# Tuning a minibinder against a bacterial integrase

Target, an integrase from the Terrabacteria group: MKNDHSLCLIGEKEGFTPEIGRLISMMDYVRHTTEEEIKGLTIEQLDFKLDEKGNSIGMLLQHMAATEKAFQIMTFEEREMNDAEWNELSVGLNLDERAKREVHGHDLDYYWSELSFVRAQTRDEFRKKDDDWLEGVTPFGWDERANHYFKWFHVMEDEISHRGQIRLIKRRLTT

Starting binder, 64 residues: MARRLSEEQLEALDRIVESGDPDRIWAVMYMDDINGDEFAEILRERYPPGNPNVERYLRRLRAQ

Structure prediction before any mutation:
Amino acid sequence: MKNDHSLCLIGEKEGFTPEIGRLISMMDYVRHTTEEEIKGLTIEQLDFKLDEKGNSIGMLLQHMAATEKAFQIMTFEEREMNDAEWNELSVGLNLDERAKREVHGHDLDYYWSELSFVRAQTRDEFRKKDDDWLEGVTPFGWDERANHYFKWFHVMEDEISHRGQIRLIKRRLTT
Amino acid sequence: MARRLSEEQLEALDRIVESGDPDRIWAVMYMDDINGDEFAEILRERYPPGNPNVERYLRRLRAQ
């Protein structure tokens, strides 16, 4: 019935413990803003780069899906990615020359399907966790101690940053 | 175009490389918004060929 409260009300979510629910509600709003930015983009627009060194919108979307999947492995399973997982994800993870060569020619449904599939897996795993799990600590990047809450905040922060990059690219599409 | 890290950062990176955790190495790149080609250059400049933890990471980064 009422579905507009879910995006602007950061709070508890049915099926999740309180802090996980708040995290999910924040992630839902961020994903909604991404969705609004990419609606209706054509393959040519998704492949457009501001210059030779720029990331395309398609590259950024694939990066967000690959990053979220990597964080599922690192947090829900608390282990390093194996070689097969890395090989599957690496074209999205690094925003490098390989990504520039290989991530092109896909329509919006290609990227959105992967983002949605990975997010559904993320939600399924969060349903199995409680708020104490968010305090679990492992080394991450520069820091010997980063908790799961920080890591999932960073996934969302990365998406916010890339949504800003998407907006910038889109302004160059409308000359 | 290669990003330069401070000597303090390079000393911290040495400890991360010694951990042998390639996901942690990747996370440094990710947290500092360094692209994969840039980060590979940093690693190759800092560490001699044959470092097993760096070589494991660089093989993954080359992908193919």

The site combines a helical surface of the target, including F71, M74, W86, N94 and H154, with loops around E80, D96 and W142. The binder lays helix 2 across it, flanked by its other helices. Any residue numbered above 64 is the target's, and lower numbers are the binder's unless labelled otherwise.

All structures and binding outcomes here are computer predictions, not measurements. Each step applies swaps to the incumbent, the best design so far, and is judged against it.

## 1. D21->N + R24->A + R60->K

Loop residue D21 sits near the like-charged target E80. R24, on helix 2, grips P139 and G141 and salt-bridges E144. R60, on helix 4, touches M81, D83 and W86.

The trio is a predicted loss for binding, and the incumbent stays. No reliable pose emerges. Removing R24's hold on the loop is a plausible cause, but the swaps can't be separated.

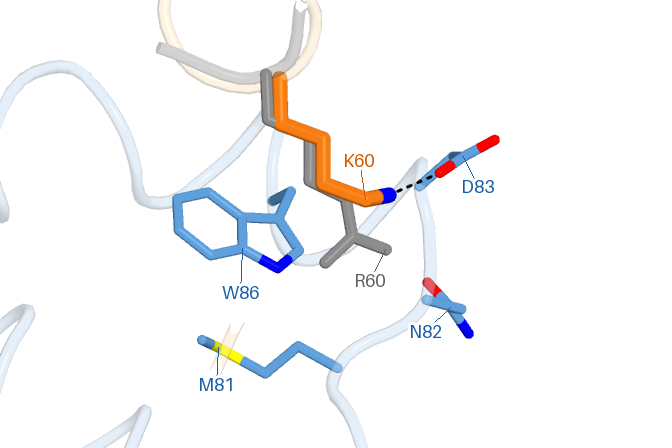
R60->K near target M81, D83 and W86, with the old side chain gray, the new one orange and target residues blue. Each close-up shows one of several predicted models, with close polar atoms joined by dashes; the text goes by what most predictions agree on, which may be fewer bonds.

## 2. M31->I + N35->L + R56->Y

M31, on helix 2, rests against target F140 and F150. Loop residue N35 grazes N94 and L95, while R56, on helix 4, salt-bridges E80.

Under these swaps, predicted affinity goes down sharply. The variant can't be placed with confidence. Branched isoleucine may fit poorly where flexible methionine lay, and tyrosine cannot replace a charge pair.

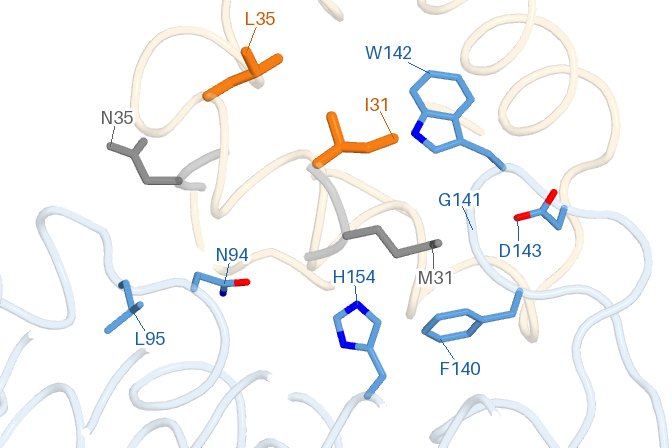
M31->I + N35->L laid onto the earlier pose, near target N94, L95, F140 and H154.

## 3. I16->V + L61->Y

I16, on helix 1, leans on target W142, and L61, on helix 4, lies against N94.

The thing to know about this pair is that it strengthens the modelled interaction, so both swaps carry forward. Y61 keeps the N94 contact and hydrogen-bonds to D96, while N35 picks up the L95 backbone. V16 only brushes G141 and W142. A polar group probably suits this polar edge better than leucine, though neither swap is isolated.

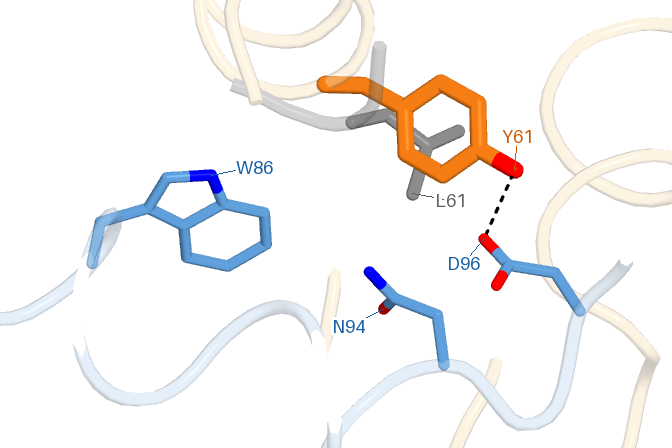
L61->Y beside target W86, N94 and D96.

## 4. W26->M + V28->F + D33->S

On helix 2, W26 nestles among target F71, W86 and L93 and hydrogen-bonds to N94, while V28 meets G141 and W142. Loop residue D33 hardly reaches H162 and Q165.

Within the binder, these changes greatly decrease predicted affinity, leaving no trustworthy pose. Methionine lacks tryptophan's broad ring and NH donor, and phenylalanine may crowd the target loop.

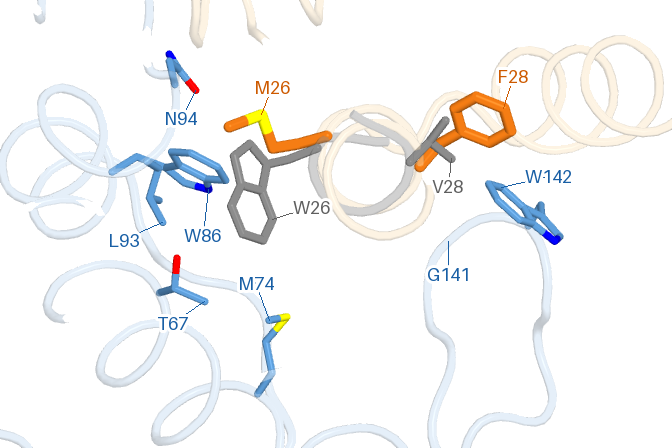
W26->M + V28->F among target W86, L93, N94, G141 and W142.

## 5. V28->E + N35->T

V28 sits against target G141 and W142, and N35 hydrogen-bonds to the L95 backbone.

This pair is a large predicted loss for binding. The docking is too uncertain to read, but a carboxylate pressed against a glycine and an indole would probably shed water with little compensation.

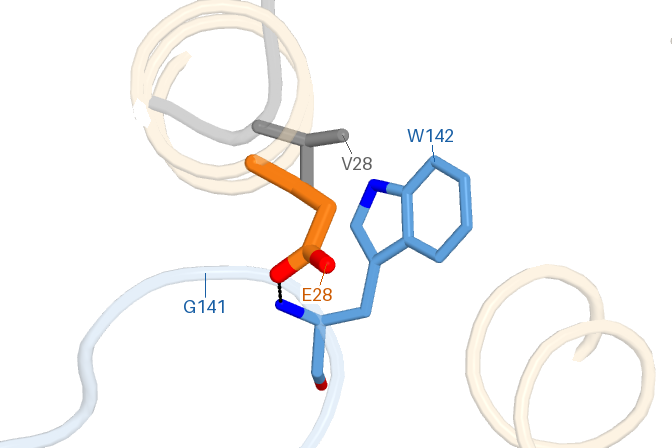
V28->E next to target G141 and W142.

## 6. P22->T + D23->T + A27->V

All three lie on helix 2. P22 touches target E80, D23 contacts M74, E80 and M81, and A27 meets F140.

Under these swaps, predicted affinity goes up sharply, making this the new incumbent. T22 hydrogen-bonds to E80 and W86, using a backbone NH and a hydroxyl that proline lacks. T23 keeps aspartate's contacts without putting negative charge beside E80. V27 reaches M74 and G141 as well as F140. Elsewhere, Y57 meets W86 and R60 pairs with E80. Each swap plausibly helps, but the credit belongs to the set.

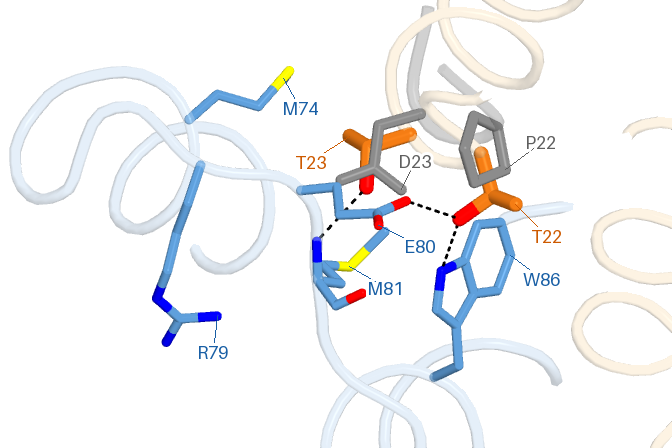
P22->T + D23->T near target M74, E80, M81 and W86.

## 7. N35->D

N35 hydrogen-bonds to the backbone of target L95.

The thing to know about N35->D is that it leaves the predicted interaction about the same, so it isn't kept. D35 makes no lasting contact, and D37 loses its bond to the E97 backbone. Those bonds apparently contribute little.

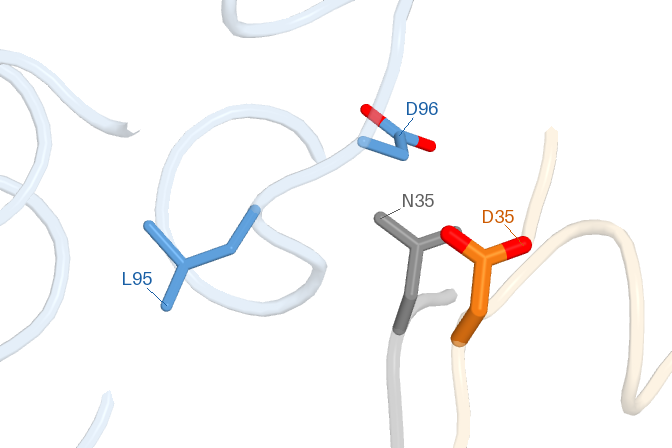
N35->D beside target L95 and D96.

## 8. A12->Y + D37->E + R60->T

A12, on helix 1, touches target W142. D37, on helix 3, bonds to the E97 backbone amid the negative charges of D96 and E97. R60 salt-bridges E80 and D83 and contacts M81, N82 and W86.

These changes decrease the binder's predicted affinity. Y12 bonds to the G141 backbone and E37 pairs with K100, but T60 loses touch. The pose shifts, pulling L13 off W142 and breaking T22's bonds to E80. The new contacts apparently don't pay for that displacement.

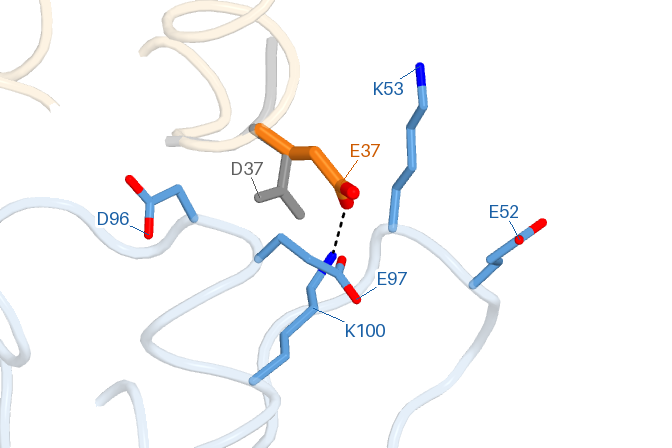
D37->E near target K53, D96, E97 and K100, with the old binder laid onto the new pose.

## 9. A2->T

A2 sits in the N-terminal loop with no stable target contact.

A2->T is predicted to be binding-neutral and is set aside. Threonine doesn't engage the target either, which likely explains the result.

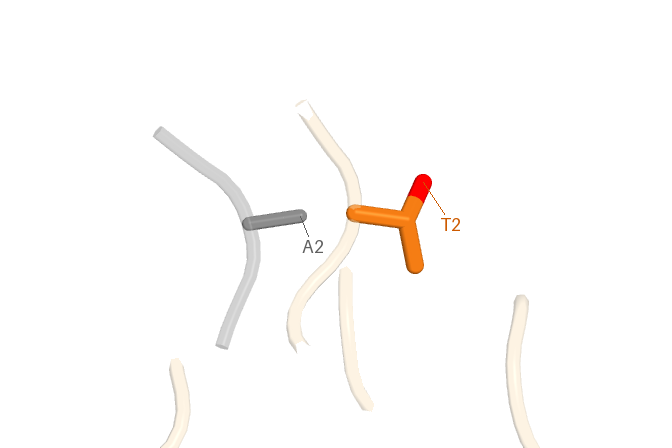
A2->T, with no target residue close enough to draw.

## 10. V28->I + D32->Y

V28 contacts target G141 and W142, and D32, at the end of helix 2, hydrogen-bonds to W142.

Under this pair, modelled affinity goes down. I28 keeps valine's partners, but Y32 merely rests on W142, without the hydrogen bond. L13 leaves W142, and R24 and W26 lose bonds to D143 and N94. Extra bulk may disturb a snug fit, and aspartate is probably the better partner for the indole NH.

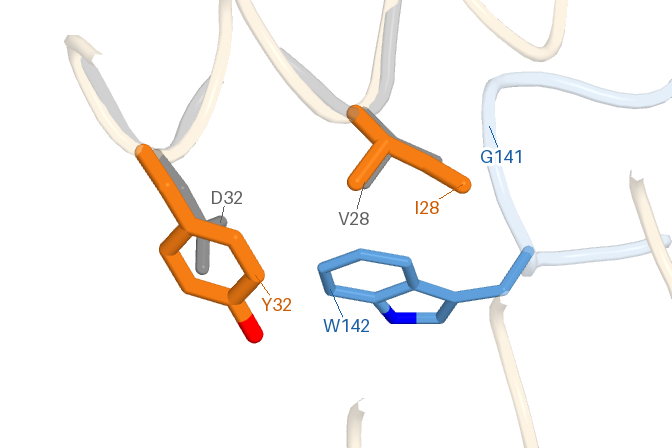
V28->I + D32->Y against target G141 and W142.

## 11. L13->I + D21->H + R60->V

L13, on helix 1, lies against target W142. D21 sits near E80, and R60 spans E80 through W86.

The thing to know about this trio is that it greatly weakens the predicted interaction. H21 touches E80, and V60 trades salt bridges for contacts with W86, N87, S90 and R98. I13 and Q9 both lose W142, and T22 loses a bond to E80. Loosening helix 1 may matter, though no swap is isolated.

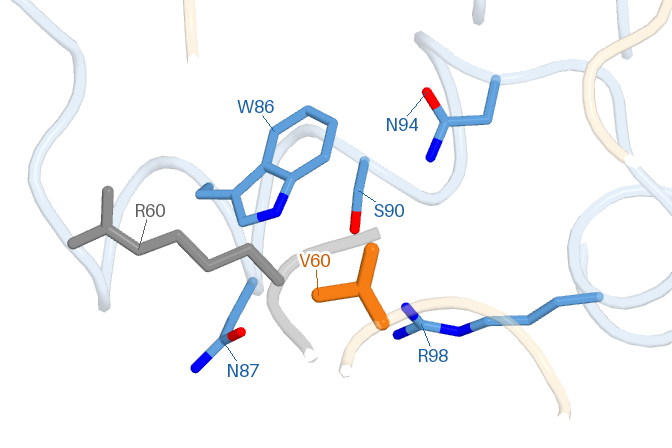
R60->V near target W86, N87, S90 and R98, with the old binder laid onto the new pose.

## 12. V16->A + R60->Y

V16 skims target G141 and W142, while R60 pairs with E80 and D83.

Together these changes greatly decrease predicted affinity. Y60 hydrogen-bonds to D83 and touches W86, but A16 contacts nothing, and Q9 and L13 again leave W142. Residue 16 may support helix 1 more than its light contact suggests, or tyrosine may be too bulky at 60.

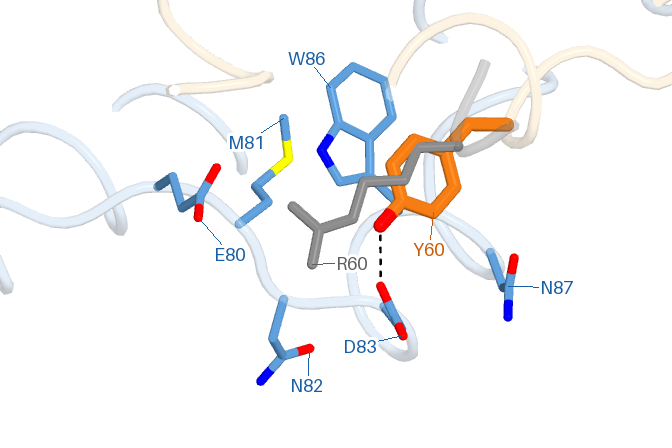
R60->Y among target E80, M81, D83 and W86.

## 13. D21->H + V28->F + N35->F

D21 neighbours target E80, V28 meets G141 and W142, and N35 bonds to the L95 backbone.

The set is a large predicted loss for binding, with no dependable pose. Every replacement for V28 has been larger and has appeared in a weaker design. That suggests limited room, although it always came with other swaps.

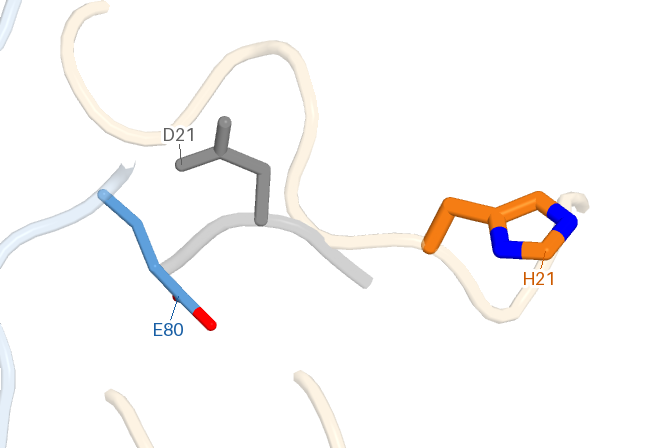
D21->H beside target E80, with the variant laid onto the earlier pose.

## 14. Y61->S

Y61 lies against target N94 and D96, hydrogen-bonding to the latter.

Under Y61->S, predicted affinity goes up, and this becomes the incumbent. S61 touches W86 and bonds to N94 through its own backbone. W26 gains T67 while losing its bond to N94. Tyrosine's bond to D96 is evidently dispensable, and a small polar residue may let helix 4 settle more comfortably.

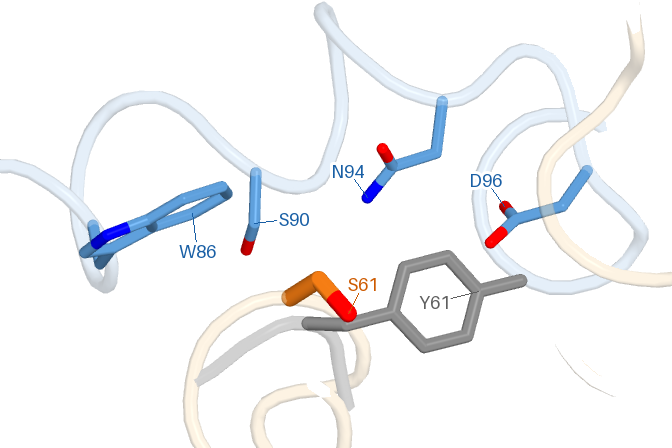
Y61->S near target W86, S90, N94 and D96.

## 15. T22->L + S61->R

T22 hydrogen-bonds to target E80 and W86, while S61 contacts W86 and N94.

The thing to know about this pair is that it greatly weakens the modelled interaction. L22 keeps only the backbone bond to E80. R61 salt-bridges D96, but Y57 leaves W86 and R60 loses E80. The missing hydroxyl at 22 and the bulk at 61 are both plausible causes.

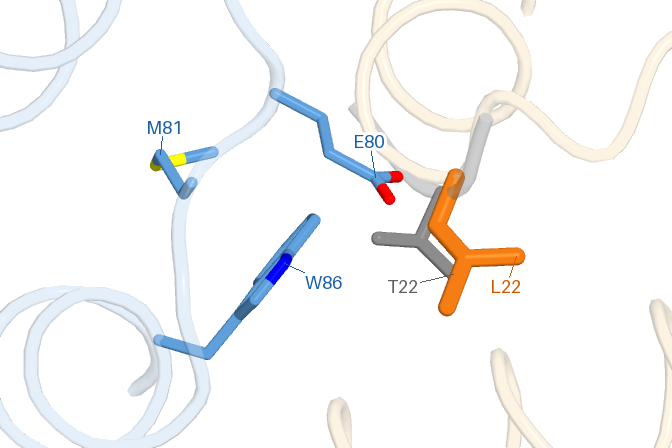
T22->L beside target E80, M81 and W86.

## 16. D21->N + R60->V

D21 faces the negative charge of target E80, and R60 salt-bridges E80 and D83.

These changes do not appreciably alter predicted affinity, and the incumbent stays. N21 grazes E80, V60 keeps only W86, and W26 regains its bond to N94. Either relieving repulsion offsets the lost salt bridges, or those bridges are worth little. The earlier losses therefore can't simply be blamed on removing R60.

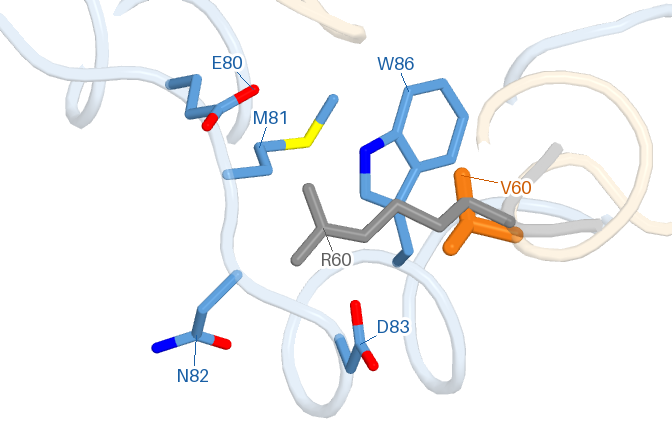
R60->V near target E80, D83 and W86.

## 17. M31->L

M31 sits against target F140, F150 and H154.

M31->L is predicted to be binding-neutral and isn't kept. Leucine gives up F150 but holds F140 and H154, which apparently provides enough hydrophobic cover.

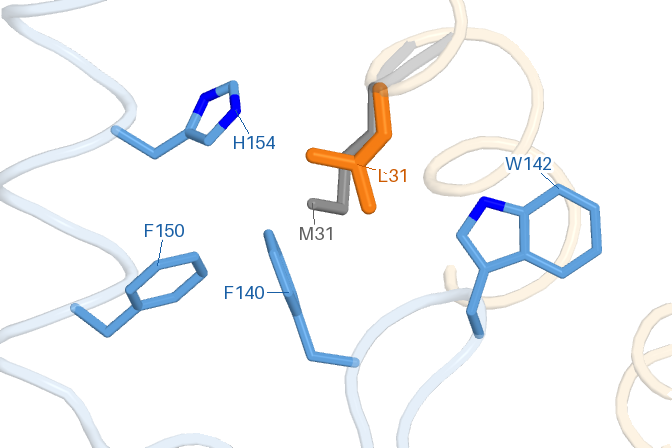
M31->L among target F140, F150 and H154.

## What this target wants

The best design comes from step 14 and carries I16->V + P22->T + D23->T + A27->V + L61->S. Its modelled interface is confident, and its predicted binding is far better than the start's.

Final binder: MARRLSEEQLEALDRVVESGDTTRIWVVMYMDDINGDEFAEILRERYPPGNPNVERYLRRSRAQ

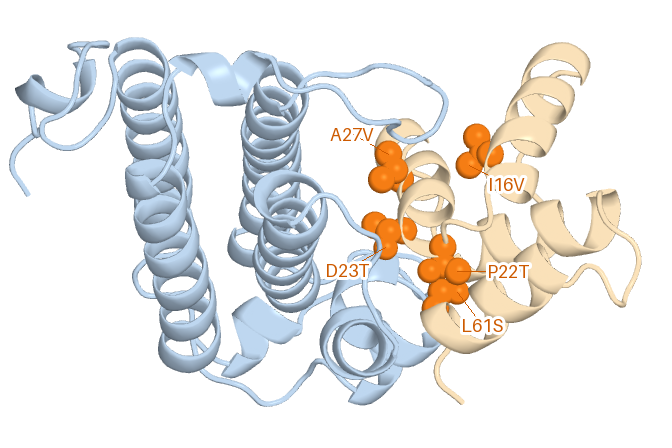
The final complex, with the target pale blue, the binder pale orange and side chains that differ from the start as orange spheres.

The predictions favor helix 2 as the main contact. Small, neutral hydrogen-bonders at 22 and 23 suit target E80 and M81, and compact valines at 27 and 28 suit the F140–W142 loop, which R24 also grips. W26 fills the aromatic patch at F71 and W86, while Y30, never varied, bonds to H154 and D158. Position 31 takes methionine or leucine.

Around target W142, the predictions favor keeping L13's hydrophobic contact and D32's hydrogen bond. At 61, serine beats tyrosine. Position 2 tolerates threonine, 35 tolerates aspartate, and 60 accepts valine when paired with N21.

The changes to avoid, all inferred from combined swaps, are bulk or charge at 28, losing the ring at 26 or the hydroxyl at 22, and new salt bridges that come at the expense of the existing fit.